Student: The target is a plasmid maintenance system killer protein from unclassified Opitutae: MEPYDFALDAEAIHAFTSESGREREKLLQIFDGLARHPFEPGDYSESGLTGREYQVKLQDDLIVTWWVDHAAKEVRIVRLEWA

The starting binder is an antibody Fv, numbered sequentially along each chain: VH: EVQLQESGPSLVKPSQTLSLTCSVTGDSDNRGIVSWIRKFPGNKLEYMGYINGNGRAYYHPSLKSRISITRDTSKNQYYLQLNSVTTEDTATYYCARSLLEYWGQGTSVTVSS VL: DIVLTQSPATLSVTPGDSVSLSCRASQSVKKLLHWYQQKSHESPRLLIKYANQRESGIPSRFSGSGSGTDFTLSINSVETEDFGMYFCQQYTPRLSTFGGGTKLEIK

Here is the predicted structure of the unmutated complex.
Amino acid sequence: MEPYDFALDAEAIHAFTSESGREREKLLQIFDGLARHPFEPGDYSESGLTGREYQVKLQDDLIVTWWVDHAAKEVRIVRLEWA
Amino acid sequence: EVQLQESGPSLVKPSQTLSLTCSVTGDSDNRGIVSWIRKFPGNKLEYMGYINGNGRAYYHPSLKSRISITRDTSKNQYYLQLNSVTTEDTATYYCARSLLEYWGQGTSVTVSS
Amino acid sequence: DIVLTQSPATLSVTPGDSVSLSCRASQSVKKLLHWYQQKSHESPRLLIKYANQRESGIPSRFSGSGSGTDFTLSINSVETEDFGMYFCQQYTPRLSTFGGGTKLEIK
């Protein structure tokens, strides 16, 4: 199986760049884990306005929202929130 | 220790806008979600919505047309605005943080002529 | 929306009794289910997070169990301070929802 990459949308980039270097490294490990397991669902899913299904996972206090572009082999991270 | 305190009017007339403030102290991290919840007479809780660390808000669908949640990070304050209130909006209003681990004391709001 | 159904609506007991409170979700919430206590004129107090993790400072007589759609809060040997409302709460999909509550009252 070819490896998947990850990419962050604008909102996720903003949240990511607001973190310290150490916190950003922890986030990168999480994103890499999502990319290594692109077929694993999150804790739940939600539908976007266009009908796209997003995956959501709560890991500690972090809420990660993403979808998988299987044609591009890319995990698209759309939101990072802290509960 | 994180502390939250709601403030605002205790009485609002129908059709007016309810405006509440949540002041957060004891927390140097402004990235966390702040949620607004209300408790109706009869002990029913309704999750109204939240604002995230980027300033993006998410609302309960039944309120989406008349609710606004905003913030001022320099003051560590969070604001709830509910437009066009009716007597059915009479409730105790709470703000909360950290998966609703920390709650304010609540502020009672009556909507009446 | 995920609907949480709590039962019974009211539970009347004598101090010293052991009780179980039920919360049923309309769809799986895995372990993302939390329990709160609210006494008169107080804010809700988190008791149990992630179905079975007791919050710091909560007495050991409180315990939680379940996953998926069926959850239980157990109180062993109810004390007079335990009377009040109990709510379950879930955190999916984007917005949280609460159960209707169970009133624990003295018989």

Where does it sit?

Tutor: On strands and neighbouring helix and loop residues, where the target's acidic Glu11, Asp43, Glu46 and Glu81 accompany the hydrophobic Tyr44, Leu58, Trp82 and Ala83. All structures and binding effects here are computed, not measured. I call binder residues heavy or light; the rest are the target's.

Student: What happens with heavy Ile33 to Val and heavy Asn54 to Lys?

Tutor: That candidate comes out far behind in the prediction, with no reliable placement. Originally, heavy Ile33 in CDR-H1 rests against Trp82 and Ala83, while heavy Asn54 in CDR-H2 hydrogen-bonds to His14 and the Glu11 backbone. Shorter valine or longer lysine might disturb that fit.

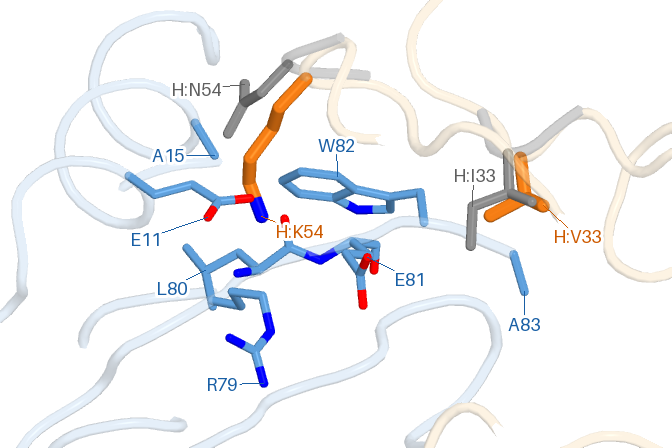
Heavy Ile33 to Val and Asn54 to Lys on the earlier pose near Glu11 and Trp82, with old side chains gray, new ones orange and target residues blue. Throughout, dashed lines are the polar contacts of just the one model drawn; a bond that most other predictions lack is treated as absent in the text.

Student: And heavy Gly32 to Asn with heavy Tyr58 to Phe?

Tutor: The prediction puts this pair far ahead, making it the baseline. In CDR-H1, glycine grazes Trp82, and asparagine also brushes Asp61 and Ala83. In CDR-H2, phenylalanine keeps the ring against Arg79 but gives up tyrosine's hydrogen bond. These contacts don't explain so large a gain, and neither mutation can be credited alone.

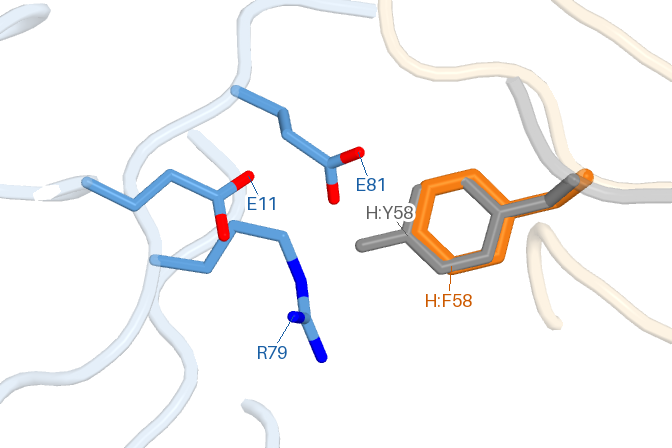
Heavy Tyr58 to Phe beside Glu11, Arg79 and Glu81.

Student: What about heavy Ile33 to Ala and heavy Asn54 to Gly?

Tutor: It comes out about level, so the baseline stays. Alanine keeps the backbone hydrogen bond to Trp82 but stops packing against it and Glu81, and glycine lets go of Glu11. New contacts elsewhere, including a hydrogen bond from heavy Asn32 to Asp61, may compensate.

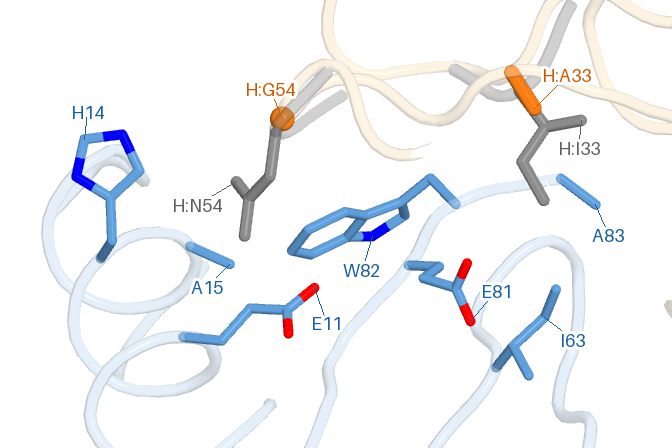
Heavy Ile33 to Ala and Asn54 to Gly near Glu11 and Trp82.

Student: Heavy Tyr50 to Ile with heavy Leu99 to Val?

Tutor: This falls far behind, without a trustworthy predicted pose. In the baseline, heavy Tyr50 in CDR-H2 hydrogen-bonds to Glu81, and heavy Leu99 in CDR-H3 holds Ala83 through packing and a backbone bond. Isoleucine lacks the hydroxyl and valine has less reach; either could matter.

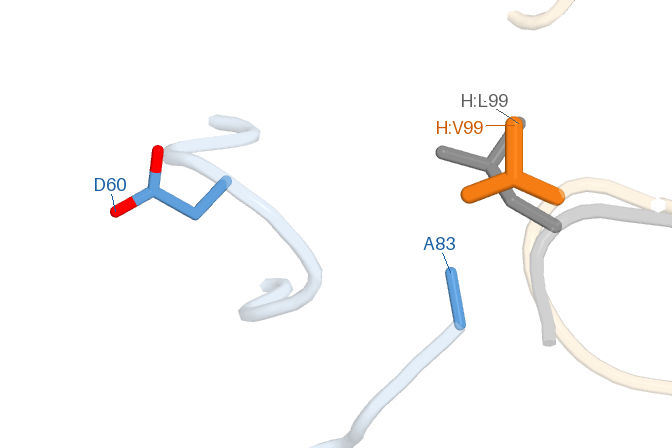
Heavy Leu99 to Val on the earlier pose, near Asp60 and Ala83.

Student: How do heavy Ile33 to Phe and heavy Ser98 to Thr fare?

Tutor: They come out far behind in the prediction. Phenylalanine adds contact with Ile63, and threonine in CDR-H3 forms a backbone bond with Ala83, which serine only grazes. However, heavy Tyr50 stops packing against Glu81 and heavy Asn54 loses Glu11, so the extra bulk may displace useful neighbours.

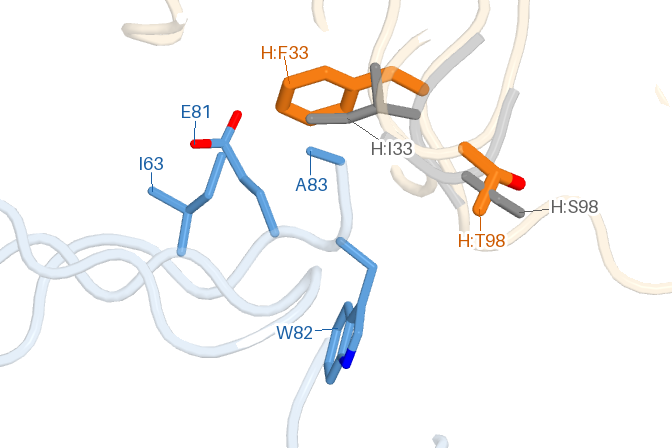
Heavy Ile33 to Phe and Ser98 to Thr near Ile63 and Ala83.

Student: And heavy Ile33 to Leu with light Leu32 to Lys?

Tutor: That pair lands behind the baseline. Heavy Leu33 keeps Trp82 and Ala83 but loses Glu81. Light Lys32 in CDR-L1 trades Tyr44 packing for an Asp43 salt bridge and contacts with Leu58, while heavy Asn54 loses its Glu11 bond. An added salt bridge may not repay those losses.

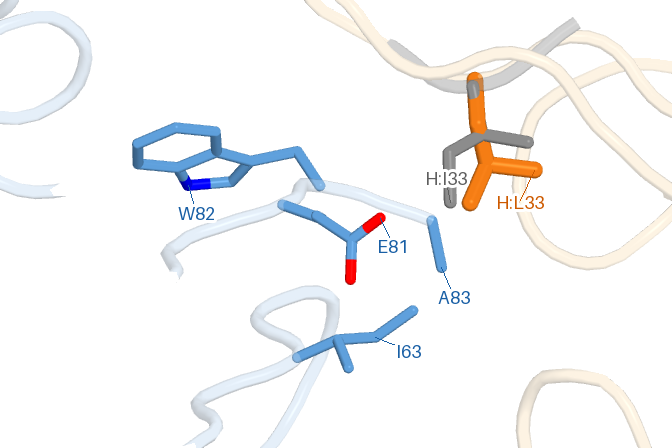
Heavy Ile33 to Leu beside Glu81, Trp82 and Ala83.

Student: What of heavy Leu99 to Tyr and light Lys30 to Arg?

Tutor: The prediction is roughly a tie, and neither is kept. The pose shifts, with tyrosine reaching Leu58 and the Asp60 backbone as well as Ala83. Light residue 30 in CDR-L1 leaves Gly42 and Asp43 to form salt bridges with Glu46 and Glu81. Repulsion from nearby Arg79 may offset that attraction.

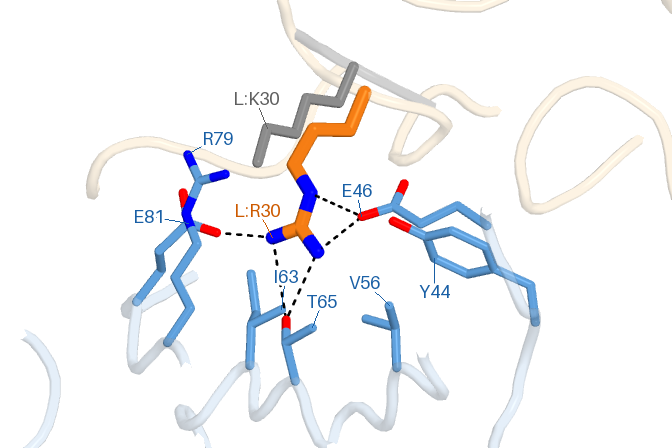
Light Lys30 to Arg near Glu46, Arg79 and Glu81, with the old binder laid onto the new pose.

Student: Heavy Ser98 to Ile together with heavy Leu99 to Tyr?

Tutor: It comes out far behind, and no dependable pose emerges. Both original residues lie by Ala83. Tyrosine is tolerated in the previous candidate, so crowding by isoleucine is plausible, though the combination could be responsible.

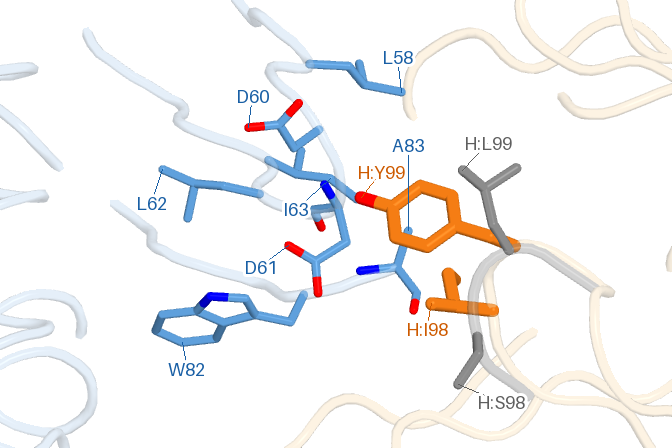
Heavy Ser98 to Ile and Leu99 to Tyr on the earlier pose, near Leu58, Asp60 and Ala83.

Student: What about heavy Asn32 to Asp and light Tyr91 to Glu?

Tutor: Far behind in the prediction, with the placement uncertain. Baseline light Tyr91 in CDR-L3 covers Leu58 and Ala83, and heavy Asn32 lies near Asp61. Losing an aromatic ring while adding negative charges probably suits this acidic site poorly.

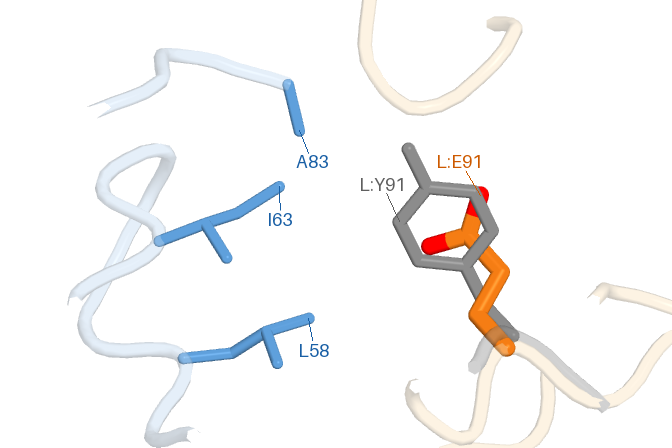
Light Tyr91 to Glu on the earlier pose, beside Leu58, Ile63 and Ala83.

Student: And heavy Ile33 to Leu with heavy Asn54 to Thr?

Tutor: They come out about even, leaving the baseline unchanged. Leucine again keeps Trp82 and Ala83. Threonine replaces the bond to Glu11's backbone with one to its side chain, and touches Ala15. This hints that light Lys32 is the costlier mutation in the earlier leucine pairing, unless threonine compensates here.

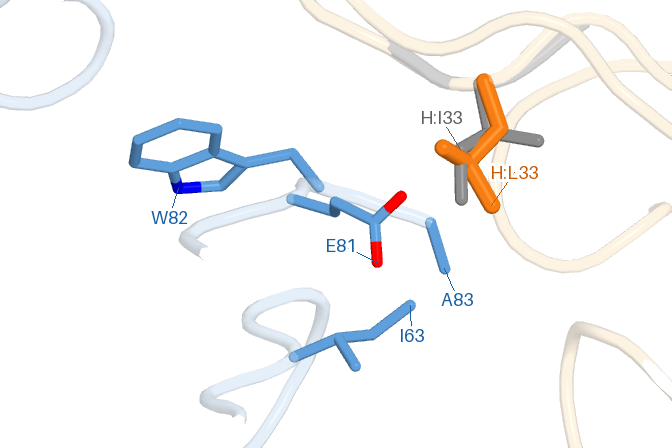
Heavy Ile33 to Leu among Ile63, Glu81, Trp82 and Ala83.

Student: How about heavy Phe58 to Arg and light Lys30 to Tyr?

Tutor: The prediction leaves them far behind, with no convincing pose. Arginine would put a positive charge where phenylalanine lies against Arg79. Tyrosine would remove one beside Asp43, where lysine also bonds to the Gly42 backbone. Both look electrostatically unfavorable.

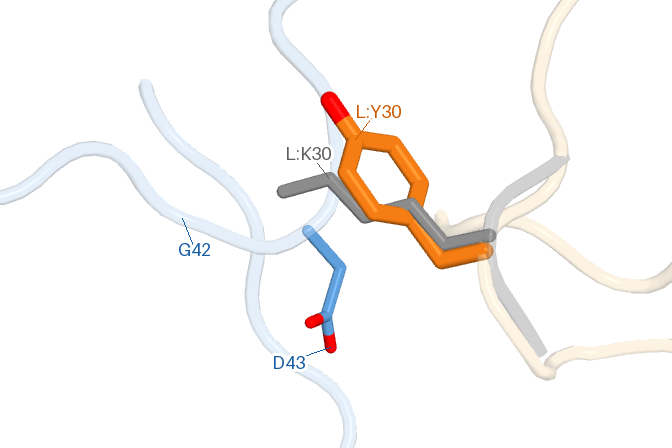
Light Lys30 to Tyr on the earlier pose, beside Gly42 and Asp43.

Student: Heavy Asn52 to Gly with light Pro93 to Gln?

Tutor: This candidate comes out far behind and cannot be placed reliably. Heavy Asn52 in CDR-H2 hydrogen-bonds to Glu81, and light Pro93 in CDR-L3 nestles against Tyr44 and Ile63. The mutations may sacrifice those contacts and loosen both loops.

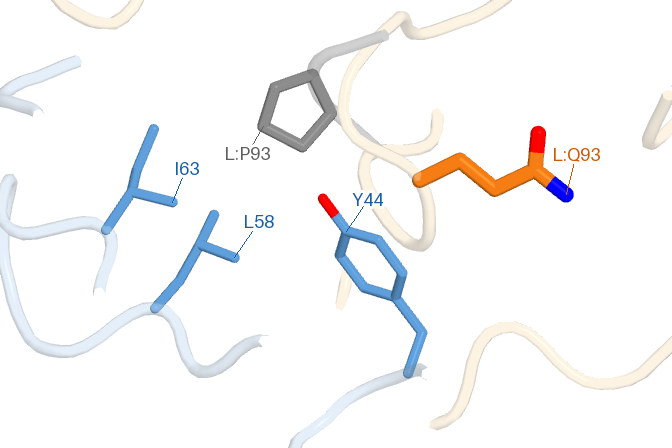
Light Pro93 to Gln on the earlier pose, near Tyr44, Leu58 and Ile63.

Student: What happens with heavy Ser98 to Gly and light Thr92 to Arg?

Tutor: They come out ahead in the prediction and join the baseline. Glycine grazes Ala83 as serine does, and arginine in CDR-L3 keeps threonine's contact with Tyr44. Heavy Asn32 now packs against Ala83, while heavy Leu99 loses its backbone bond there. Extra room or positive charge might help, but the contacts don't settle it.

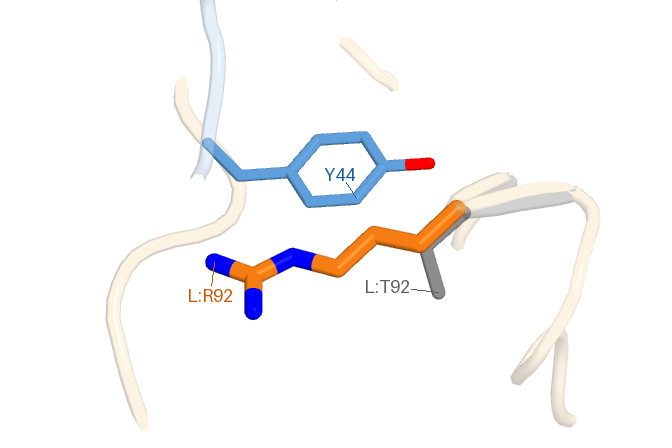
Light Thr92 to Arg beside Tyr44.

Student: And heavy Ile33 to Ala with heavy Val34 to Leu?

Tutor: That comes out behind the new baseline. Alanine keeps the backbone bond to Trp82 but loses the packing, and heavy residue 34 has no lasting target contact either way. Since alanine appears earlier in a level candidate, leucine may contribute by altering the support for CDR-H1.

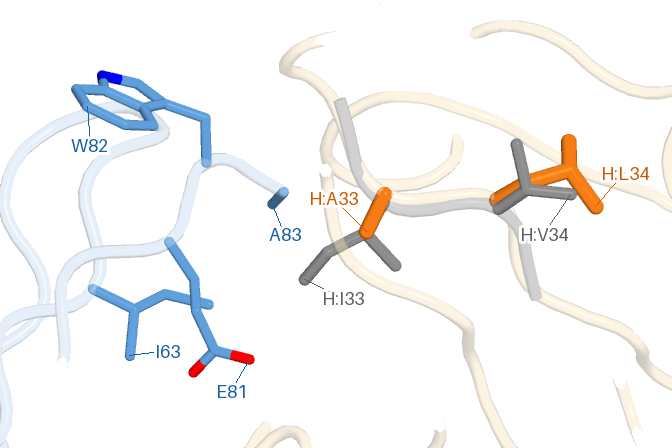
Heavy Ile33 to Ala and Val34 to Leu near Trp82 and Ala83.

Student: What about heavy Asn32 to Asp and heavy Ile33 to Phe?

Tutor: In the prediction they fall far behind, in a different pose. The original residues' hold on Trp82 and Ala83 disappears: phenylalanine lies against Leu58, Asp60 and Asp61, and aspartate only skims Asp60. Charge repulsion, bulk or both may be the cause.

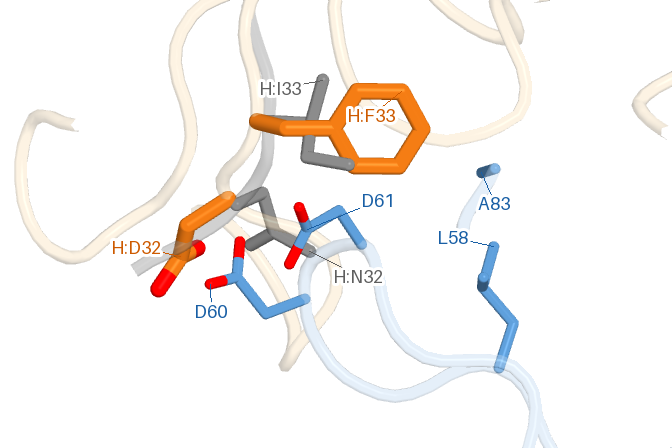
Heavy Asn32 to Asp and Ile33 to Phe near Leu58, Asp60 and Asp61, with the old binder laid onto the new pose.

Student: Which design is best overall?

Tutor: The one carrying heavy Gly32 to Asn, heavy Tyr58 to Phe, heavy Ser98 to Gly and light Thr92 to Arg. It comes out far ahead of the start, with a confidently predicted interface: VH: EVQLQESGPSLVKPSQTLSLTCSVTGDSDNRNIVSWIRKFPGNKLEYMGYINGNGRAFYHPSLKSRISITRDTSKNQYYLQLNSVTTEDTATYYCARGLLEYWGQGTSVTVSS VL: DIVLTQSPATLSVTPGDSVSLSCRASQSVKKLLHWYQQKSHESPRLLIKYANQRESGIPSRFSGSGSGTDFTLSINSVETEDFGMYFCQQYRPRLSTFGGGTKLEIK

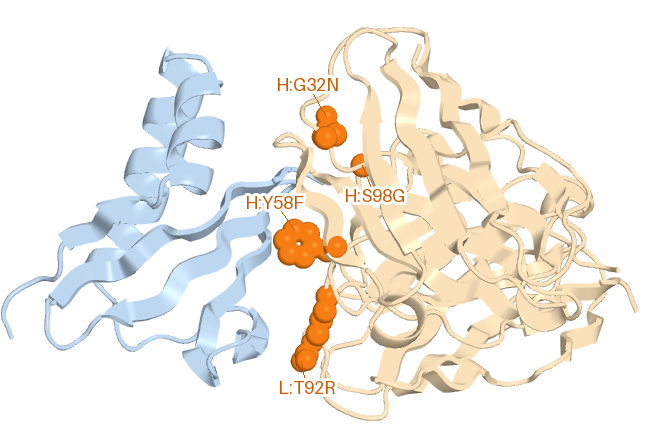
The final complex, with the target pale blue, the binder pale orange and the mutated side chains as orange spheres.

Student: So what does this target want from a binder?

Tutor: The predictions favor positive charges facing its acids: heavy Arg31 at Glu19 and Asp61, heavy Arg56 at Glu11, light Lys30 at Asp43, and light Arg94 at Glu46 and Glu81. Heavy Tyr50 and heavy Asn52 supply hydrogen bonds to Glu81.

They also favor an aliphatic heavy residue 33 with its backbone paired to Trp82, heavy Leu99 against Ala83, and light Leu32, Tyr50, Tyr91 and Pro93 over the patch formed by Tyr44, Leu58 and Ile63. Neutral heavy Asn32 with aromatic heavy Phe58, and tiny heavy Gly98 with positive light Arg92, are supported only as pairs.

With the same caution about paired mutations, the predictions argue against acids at heavy 32 or light 91, phenylalanine at heavy 33, branching at heavy 98, a positive charge at heavy 58, and removing the hydrogen-bond donors around Glu81.